# Substitutions in a minibinder against UPF0215 protein Calag_0002

The target is UPF0215 protein Calag_0002 from Caldisphaera.

Target sequence: MIIEKIIACDDGEVKKLGYGKTLVSCISYKEVWPENIKIGFVHTDGLDATSVLSYLIKTLANNEKSVVLFDSITIAGFNVISLPGIQKLTNLPSIVIYNYKPSIKNLLKALRPHFEDSYIRELALNQLKEIKKIETNRGVLYIVNRGVNKEEAIQLINSYQFYSTIPEPLRMSHIISSHLSKIINPYLP

Starting binder sequence: MKTKKELIKEIVELVIAVISSADKKQSKKRKKKIAKEVAKKLIKYSEKKLIFLKITLEIALLN

Co-folded model of the target and the binder:
């Protein structure tokens, strides 16, 4: 499999639960070098993450073969990401990468009392039932992969572990989203 | 060659552009207030952090 880009996306700090907007960012890497950045906004606890992120991802991919990375299927509170939705909208494979095993039970417990549309969010959380423990060069990770197999995912992850078990594009997307949101959040609706 | 003050001024303009993309109903008076508040926060940043922030915002806003 020949991949030209890695595109990693993350959200910034949530200003206030239940309402408002949360900053998201995506960064593209060509080979080992950062290439471009796109920022956007999703509704905190909304349902627009898959749509907004797909737009940023498509723009960064620019019709080049890419793999998309996320560090969670929940962003901006409980704005859930559908990996089938990302694949449908972008035609790109994706990997969600956790450095711990997430608890579906605890996520459902936090989700159910707060959302009338909990059914849709619970379907997205069921993606975590397919989580796989993997061994990488720098340690253990837990992944959900779509459009790439487990072995391909491990090879890609190993290639980007510059400073930690977390691949560098994800580490960078987290840094960017965190720094930008701290300056911008006081002025978001 | 750019001073810290010039760097802060550039970053403030970029921040206002990002805020405007998230909320298009910001008045000119509101934008001026935000600019002053952001500038005050950025004065305490190191030049390294200011440069990182400027480059990140420029790349994000180009496309």
């Amino acid at each position: 499999m020949i991949i030209e880009k890695i595109i990693a996306c993350d959200d910034g700090e949530v200003k206030k639960l239940g309402y408002g907007k949360t900053l998201v960012s995506c960064i593209s890497y060509k080979e080992v070098w950062p290439e471009n950045i796109k920022i956007g906004f999703v509704h905190t606890d909304g349902l627009d993450a898959t749509s907004v992120l797909s737009y940023l991802i498509k723009t960064l991919a620019n019709n080049e073969k890419s793999v998309v990375l996320f560090d969670s299927i929940t962003i901006a509170g409980f704005n859930v990401i559908s990996l089938p939705g990302i694949q449908k909208l972008t035609n790109l494979p994706s990997i969600v990468i956790y450095n711990y095993k997430p608890s579906i039970k605890n996520l459902l417990k936090a989700l159910r009392p707060h959302f009338e549309d909990s059914y849709i969010r619970e379907l997205a959380l069921n993606q975590l039932k397919e989580i796989k423990k993997i061994e990488t060069n720098r340690g253990v990770l837990y992944i959900v992969n779509r459009g790439v197999n487990k072995e391909e995912a491990i090879q890609l992850i190993n290639s980007y572990q510059f400073y930690s078990t977390i691949p560098e594009p994800l580490r960078m997307s987290h840094i960017i989203s965190s720094h930008l949101s701290k300056i911008i959040n006081p002025y978001l609706p | 060659m750019k001073t810290k003050k010039e760097l802060i001024k550039e970053i403030v303009e970029l921040v206002i552009a990002v805020i405007s993309s998230a909320d298009k109903k910001q008045s000119k008076k509101r934008k001026k207030k935000i600019a002053k508040e952001v500038a005050k926060k950025l004065i305490k940043y190191s030049e390294k952090k200011l440069i990182f922030l400027k480059i990140t915002l420029e790349i994000a806003l180009l496309n």

All structures and outcomes here are computed predictions, not laboratory measurements.

## Ala22→Arg

Applied to the starting binder, the first baseline, Ala22→Arg strongly disfavors predicted binding. Ala22, in the binder's first helix, rests against target Phe41 and forms a backbone hydrogen bond with target Lys21. The mutant has no reliable bound pose, suggesting that a long, charged side chain fits poorly here.

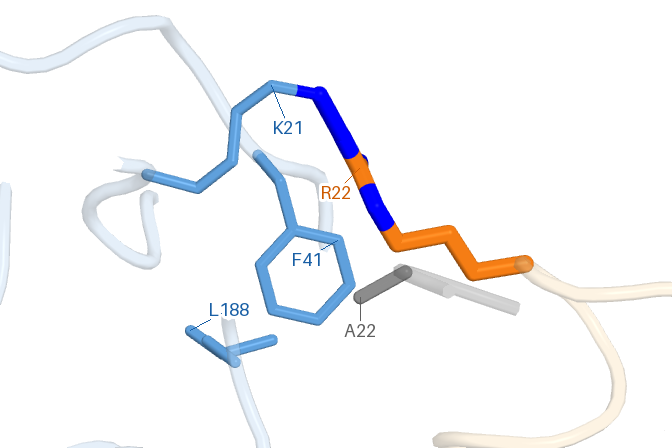
Ala22→Arg beside target Lys21, Phe41 and Leu188, with the old side chain gray, the new one orange and target residues blue. Only one of the repeated predictions is pictured each time, with dashes for its possible hydrogen bonds; the description keeps to bonds found in a majority of the models.

## Ser21→Met

Predicted affinity following Ser21→Met turns out higher. Ser21, also in helix 1, only grazes target Phe41, whereas methionine packs against both Ile39 and Phe41. Its flexible, nonpolar chain probably covers this hydrophobic strand surface better. The backbone hydrogen bond to target Lys38 also shifts from binder Asn63 to Leu62. This mutant becomes the baseline.

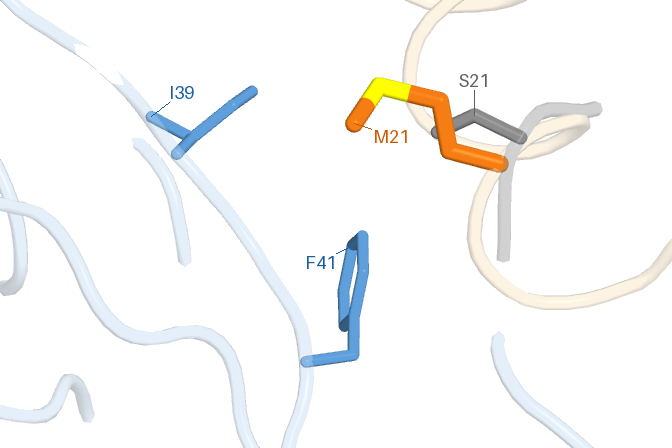
Ser21→Met with target Ile39 and Phe41.

## Glu37→Ile, Ala60→Gly and Asn63→Gln

Together, Glu37→Ile, Ala60→Gly and Asn63→Gln severely compromise predicted affinity. In the baseline, Glu37 in helix 2 hydrogen-bonds to and lies against target Tyr187, Ala60 in helix 3 meets target Ile37 and Ile39, and terminal Asn63 brushes target Lys38. No dependable pose emerges for the mutant. Glycine removes a packing methyl and can loosen a helix, and isoleucine lacks a polar tip, but their effects cannot be separated.

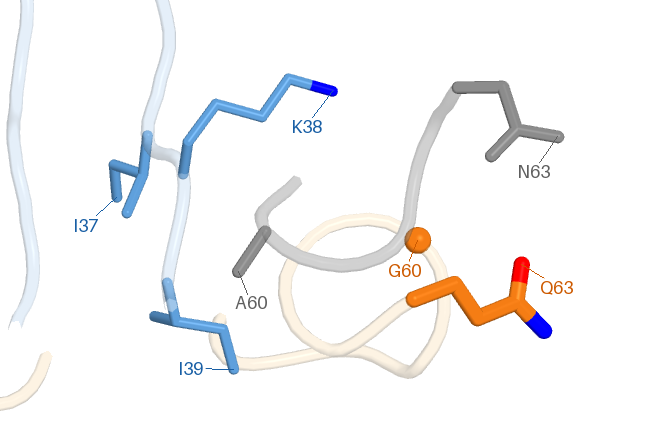
Ala60→Gly and Asn63→Gln, overlaid on the baseline pose, with target Ile37, Lys38 and Ile39.

## Glu6→Gln

With Glu6→Gln, the binder's modelled affinity stays about where it was. Neither residue at this helix 1 position contacts the target consistently, so the charge seems to matter little. Binder Asn63 regains its backbone hydrogen bond to target Lys38, but the baseline stands.

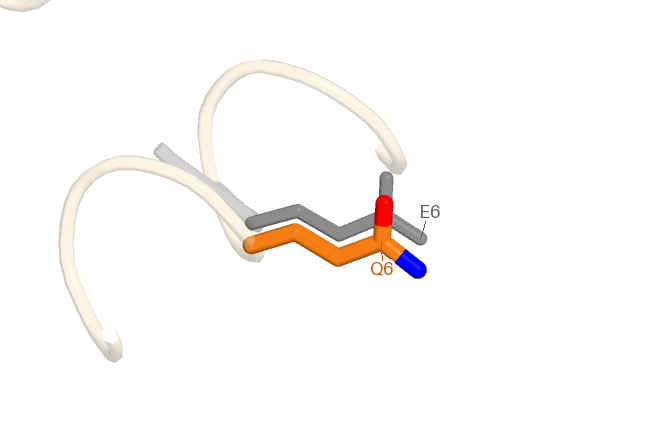
Glu6→Gln, with no target residue near enough to draw.

## Met21→Phe, Lys41→Leu and Thr56→Met

Applied to the baseline, Met21→Phe, Lys41→Leu and Thr56→Met strongly disfavor predicted binding. Phe21 keeps target Phe41 but loses Ile39. Leu41, in helix 2, reaches target Ile183, where lysine had no stable contact. Met56, in helix 3, retains target Ile176 but trades Leu180 for Ile37.

Binder Val15 and Ile19 also lose their packing with target Ile184, and Val18 with target Phe41. The new side chains may together displace helix 1.

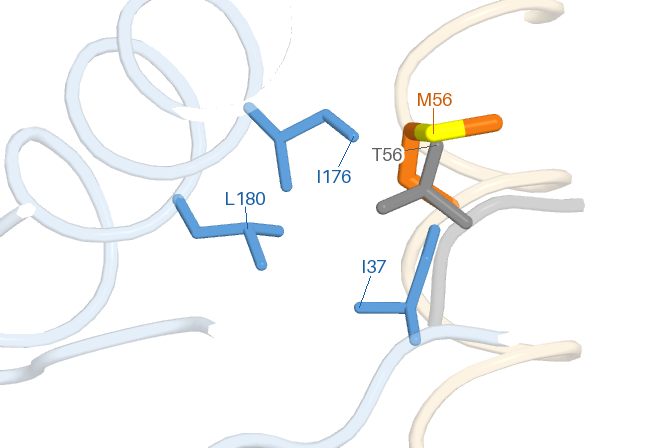
Thr56→Met with target Ile37, Ile176 and Leu180.

## Ile19→Gln, Lys49→Gln and Phe52→Gly

Computed affinity following Ile19→Gln, Lys49→Gln and Phe52→Gly turns out far lower. In the baseline, Ile19 sits against target Ile184 and Tyr187, while in helix 3 Lys49 skims target His179 and Phe52 covers target Ile175. The mutant cannot be placed with confidence. Making one hydrophobic contact polar while deleting another is a plausible cause, though no substitution is isolated.

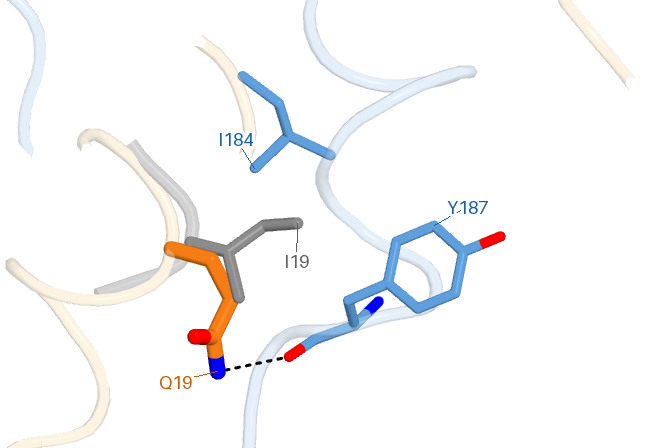
Ile19→Gln with target Ile184 and Tyr187.

## Leu62→Arg

The Leu62→Arg substitution boosts predicted affinity for the target. Leu62, at the end of helix 3, makes a backbone hydrogen bond to target Lys38, whereas arginine holds no persistent contact. The contacts do not explain the gain. The mutant is the new baseline.

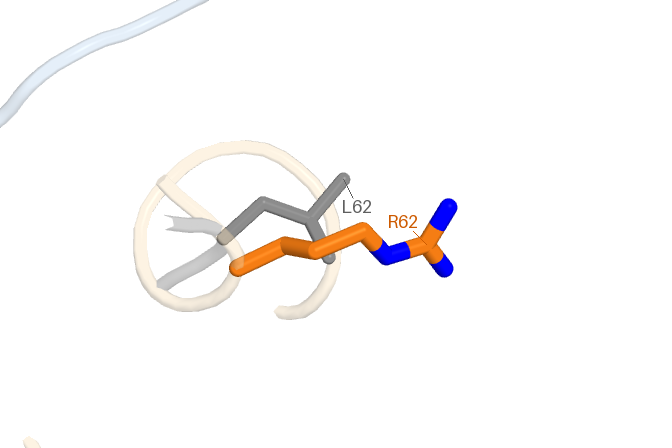
Leu62→Arg, with no target residue in drawing range.

## Val15→Ala, Ala17→Glu and Ile55→Thr

With Val15→Ala, Ala17→Glu and Ile55→Thr, the binder's predicted affinity rises. In helix 1, Val15 packs against target Ile183 and Ile184, which alanine only grazes. Positions 17 and 55, in helices 1 and 3, become more polar without engaging the target before or after.

Binder Lys49 and Leu53 now pack against target His179, while Tyr45 loses its packing with target Ile183. The binder may settle differently on the target helix, but no single substitution can be credited. All three enter the baseline.

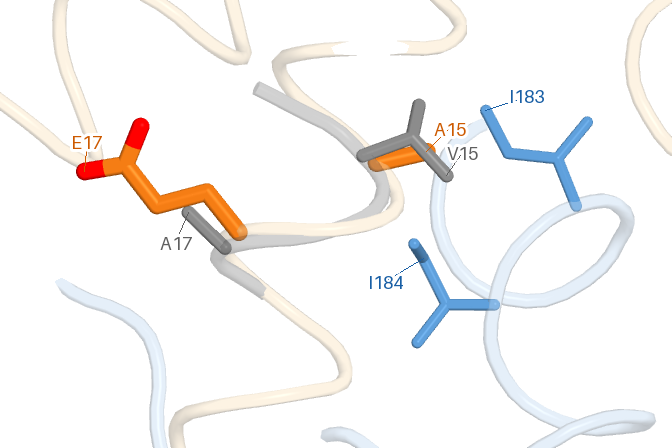
Val15→Ala and Ala17→Glu with target Ile183 and Ile184.

## Met21→Trp, Lys41→Leu and Arg62→Leu

Applied to this baseline, Met21→Trp, Lys41→Leu and Arg62→Leu strongly disfavor modelled binding. Tryptophan preserves the contacts with target Ile39 and Phe41. Lys41 lightly touches target Lys182, Pro186 and Tyr187, and leucine just as lightly touches Lys182 and Ile183. Leu62 loses arginine's faint contact with target Glu35 and Asn36.

These small differences hardly account for the drop. Reversing the favorable change at 62 may contribute, as may the pairing of aromatic 21 with Leu41, now seen in two poor mutants.

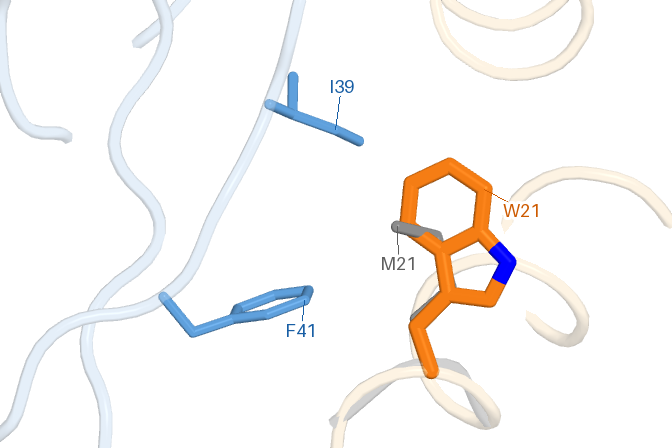
Met21→Trp with target Ile39 and Phe41.

## Leu53→Ile

Predicted affinity following Leu53→Ile turns out essentially unchanged. Leu53, in helix 3, spans target His179, Leu180 and Ile183, while its β-branched isomer keeps only Ile183. New packing may compensate: binder Val38 and Leu42 reach target Ile183, and Phe52 reaches target Ile176. The baseline keeps leucine.

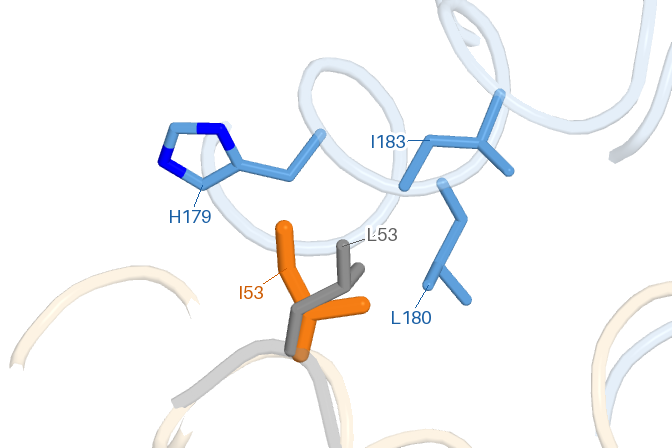
Leu53→Ile with target His179, Leu180 and Ile183.

## Ala15→Val, Lys41→Gln and Thr56→Val

Together, Ala15→Val, Lys41→Gln and Thr56→Val largely spare predicted affinity. Val15 restores packing with target Ile183, and Gln41 turns a glancing contact with target Tyr187 into a hydrogen bond. Val56, similar in shape to threonine, keeps target Ile176 and Leu180 and adds Ile37.

Binder Val38 also gains target Ile183, but Leu53 loses it, and Ile19 loses target Ile184. Gains and losses appear to cancel, and the baseline stands.

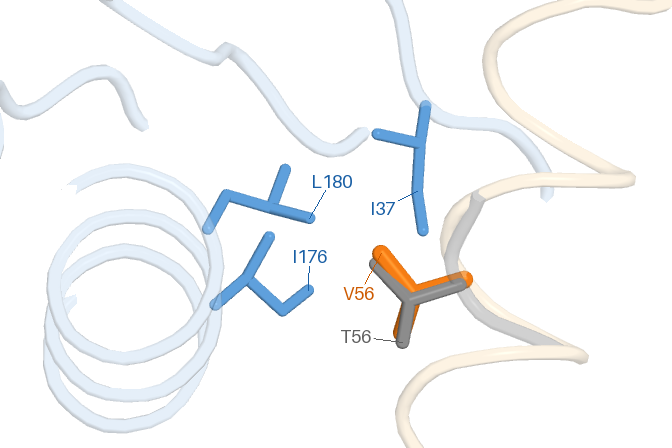
Thr56→Val with target Ile37, Ile176 and Leu180.

## Ala22→Leu

With Ala22→Leu, the binder's computed affinity falls sharply. Leucine packs against target Lys21, Phe41, Leu188 and Pro189, but alanine's backbone hydrogen bond to Lys21 disappears. Binder Met21 also loses target Ile39 and Phe41, and Ile19 loses target Ile184. Leucine seems to wedge helix 1 away from the target. Since arginine also fares badly here, size is the likely shared problem.

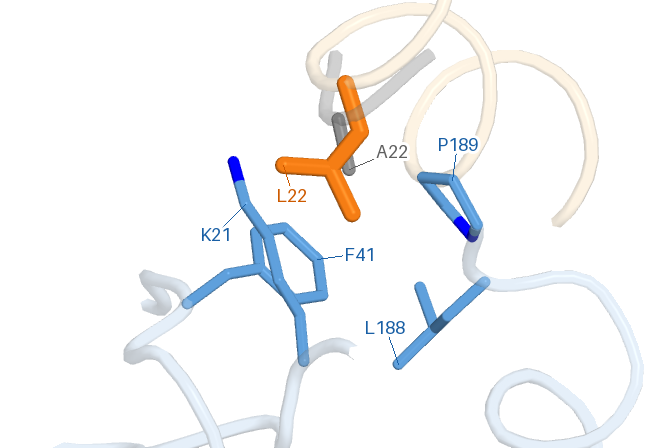
Ala22→Leu with target Lys21, Phe41, Leu188 and Pro189.

## Ile11→Val

Applied to the baseline, Ile11→Val is predicted to be roughly binding-neutral. Both side chains at this helix 1 position only brush target Ile183, so the missing carbon probably costs little. Binder Phe52 adds contact with target Ile176. Isoleucine stays.

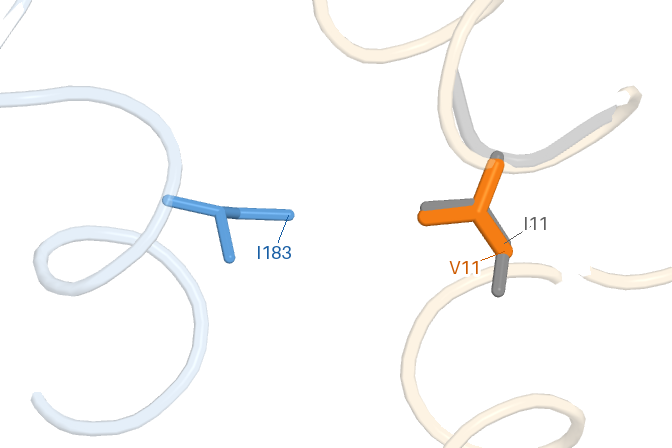
Ile11→Val with target Ile183.

## Ile19→Val

Modelled affinity following Ile19→Val turns out about the same. Valine maintains isoleucine's packing with target Ile184 and Tyr187, suggesting that a shorter branched hydrophobe suffices here. The baseline retains Ile19.

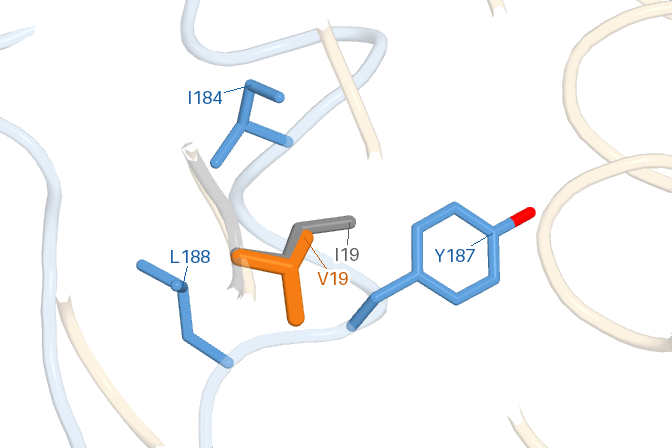
Ile19→Val with target Ile184, Tyr187 and Leu188.

## Glu37→Gln

The Glu37→Gln substitution leaves predicted affinity nearly intact. Glutamine still lies against target Tyr187 but lacks glutamate's hydrogen bond to it. That bond and the negative charge therefore seem dispensable, at least while the packing remains. The substitution is not kept.

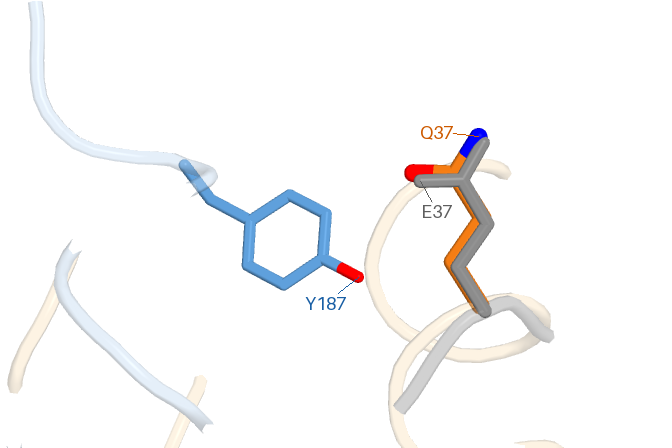
Glu37→Gln with target Tyr187.

## Arg62→Tyr

With Arg62→Tyr, the binder's expected affinity stays near where it was. Arginine's fleeting contact with target Glu35 and Asn36 gives way to no stable contact, while binder Asn63 gains packing with target Asn36. Arginine's earlier advantage over leucine thus seems not to require a positive charge. The baseline is unchanged.

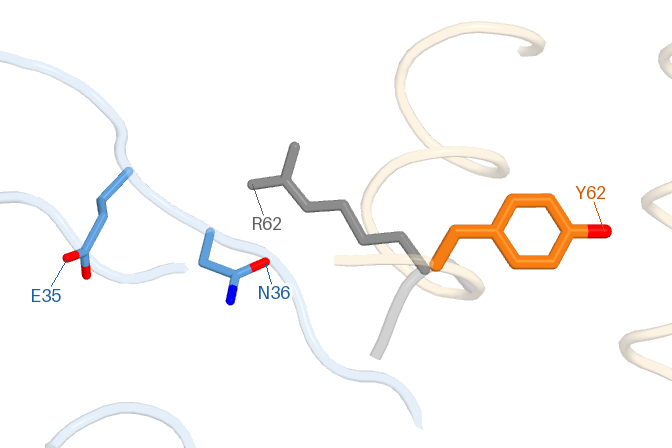
Arg62→Tyr with target Glu35 and Asn36.

## Ala15→Ile, Tyr45→Arg and Ala60→Lys

Applied to the baseline, Ala15→Ile, Tyr45→Arg and Ala60→Lys strongly disfavor predicted binding. Beforehand, Ala15 skims target Ile183 and Ile184, Tyr45 in a loop skims target Lys182 and Ile183, and Ala60 nestles against target Ile39. The mutant yields no credible pose. Crowding at 15, repulsion between Arg45 and target Lys182, or a long, charged residue against Ile39 could each contribute. The mutant is set aside.

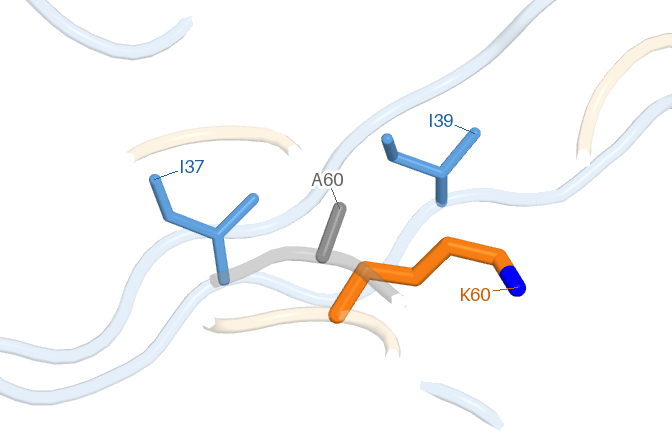
Ala60→Lys with target Ile37 and Ile39.

## The final design

The best design carries Val15→Ala, Ala17→Glu, Ser21→Met, Ile55→Thr and Leu62→Arg. Its predicted binding is far better than the starting binder's, and its interface is modelled with confidence.

Final binder sequence: MKTKKELIKEIVELAIEVISMADKKQSKKRKKKIAKEVAKKLIKYSEKKLIFLKTTLEIALRN

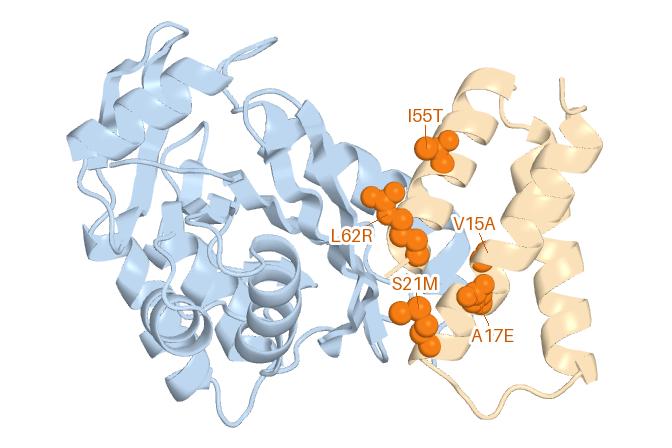
The final complex, with the target pale blue, the binder pale orange and side chains differing from the start as orange spheres.

## What the target wants

The predictions favor mainly nonpolar coverage of the target's strand residues Ile37, Ile39 and Phe41 and its helical face from Met172 to Tyr187. In binder helix 1, Val18 and a flexible Met21 cover target Ile39 and Phe41, while isoleucine or valine at 19 meets target Ile184 and Tyr187. Position 22 does best as alanine, with its backbone bonded to target Lys21.

Binder helix 2 surrounds target Tyr187 with Ile34, Val38 and glutamate or glutamine at 37, and Arg30 hydrogen-bonds to that tyrosine's backbone. In helix 3, Phe52 covers target Met172, Ile175 and His179, with leucine or isoleucine at 53, a compact threonine or valine at 56, and Leu57 continuing along the target helix. Binder Ile59 and Ala60 meet the strands. At peripheral position 62, arginine is favored over leucine, and tyrosine serves about as well.

The clearest thing to avoid is bulk at binder position 22. Aromatics at 21, glutamine at 19, leucine at 41, glycine at 52, methionine at 56, and glycine or lysine at 60 also merit caution, although each appears only in combination. Throughout, the predictions favor side chains that add contact without dislodging their neighbors.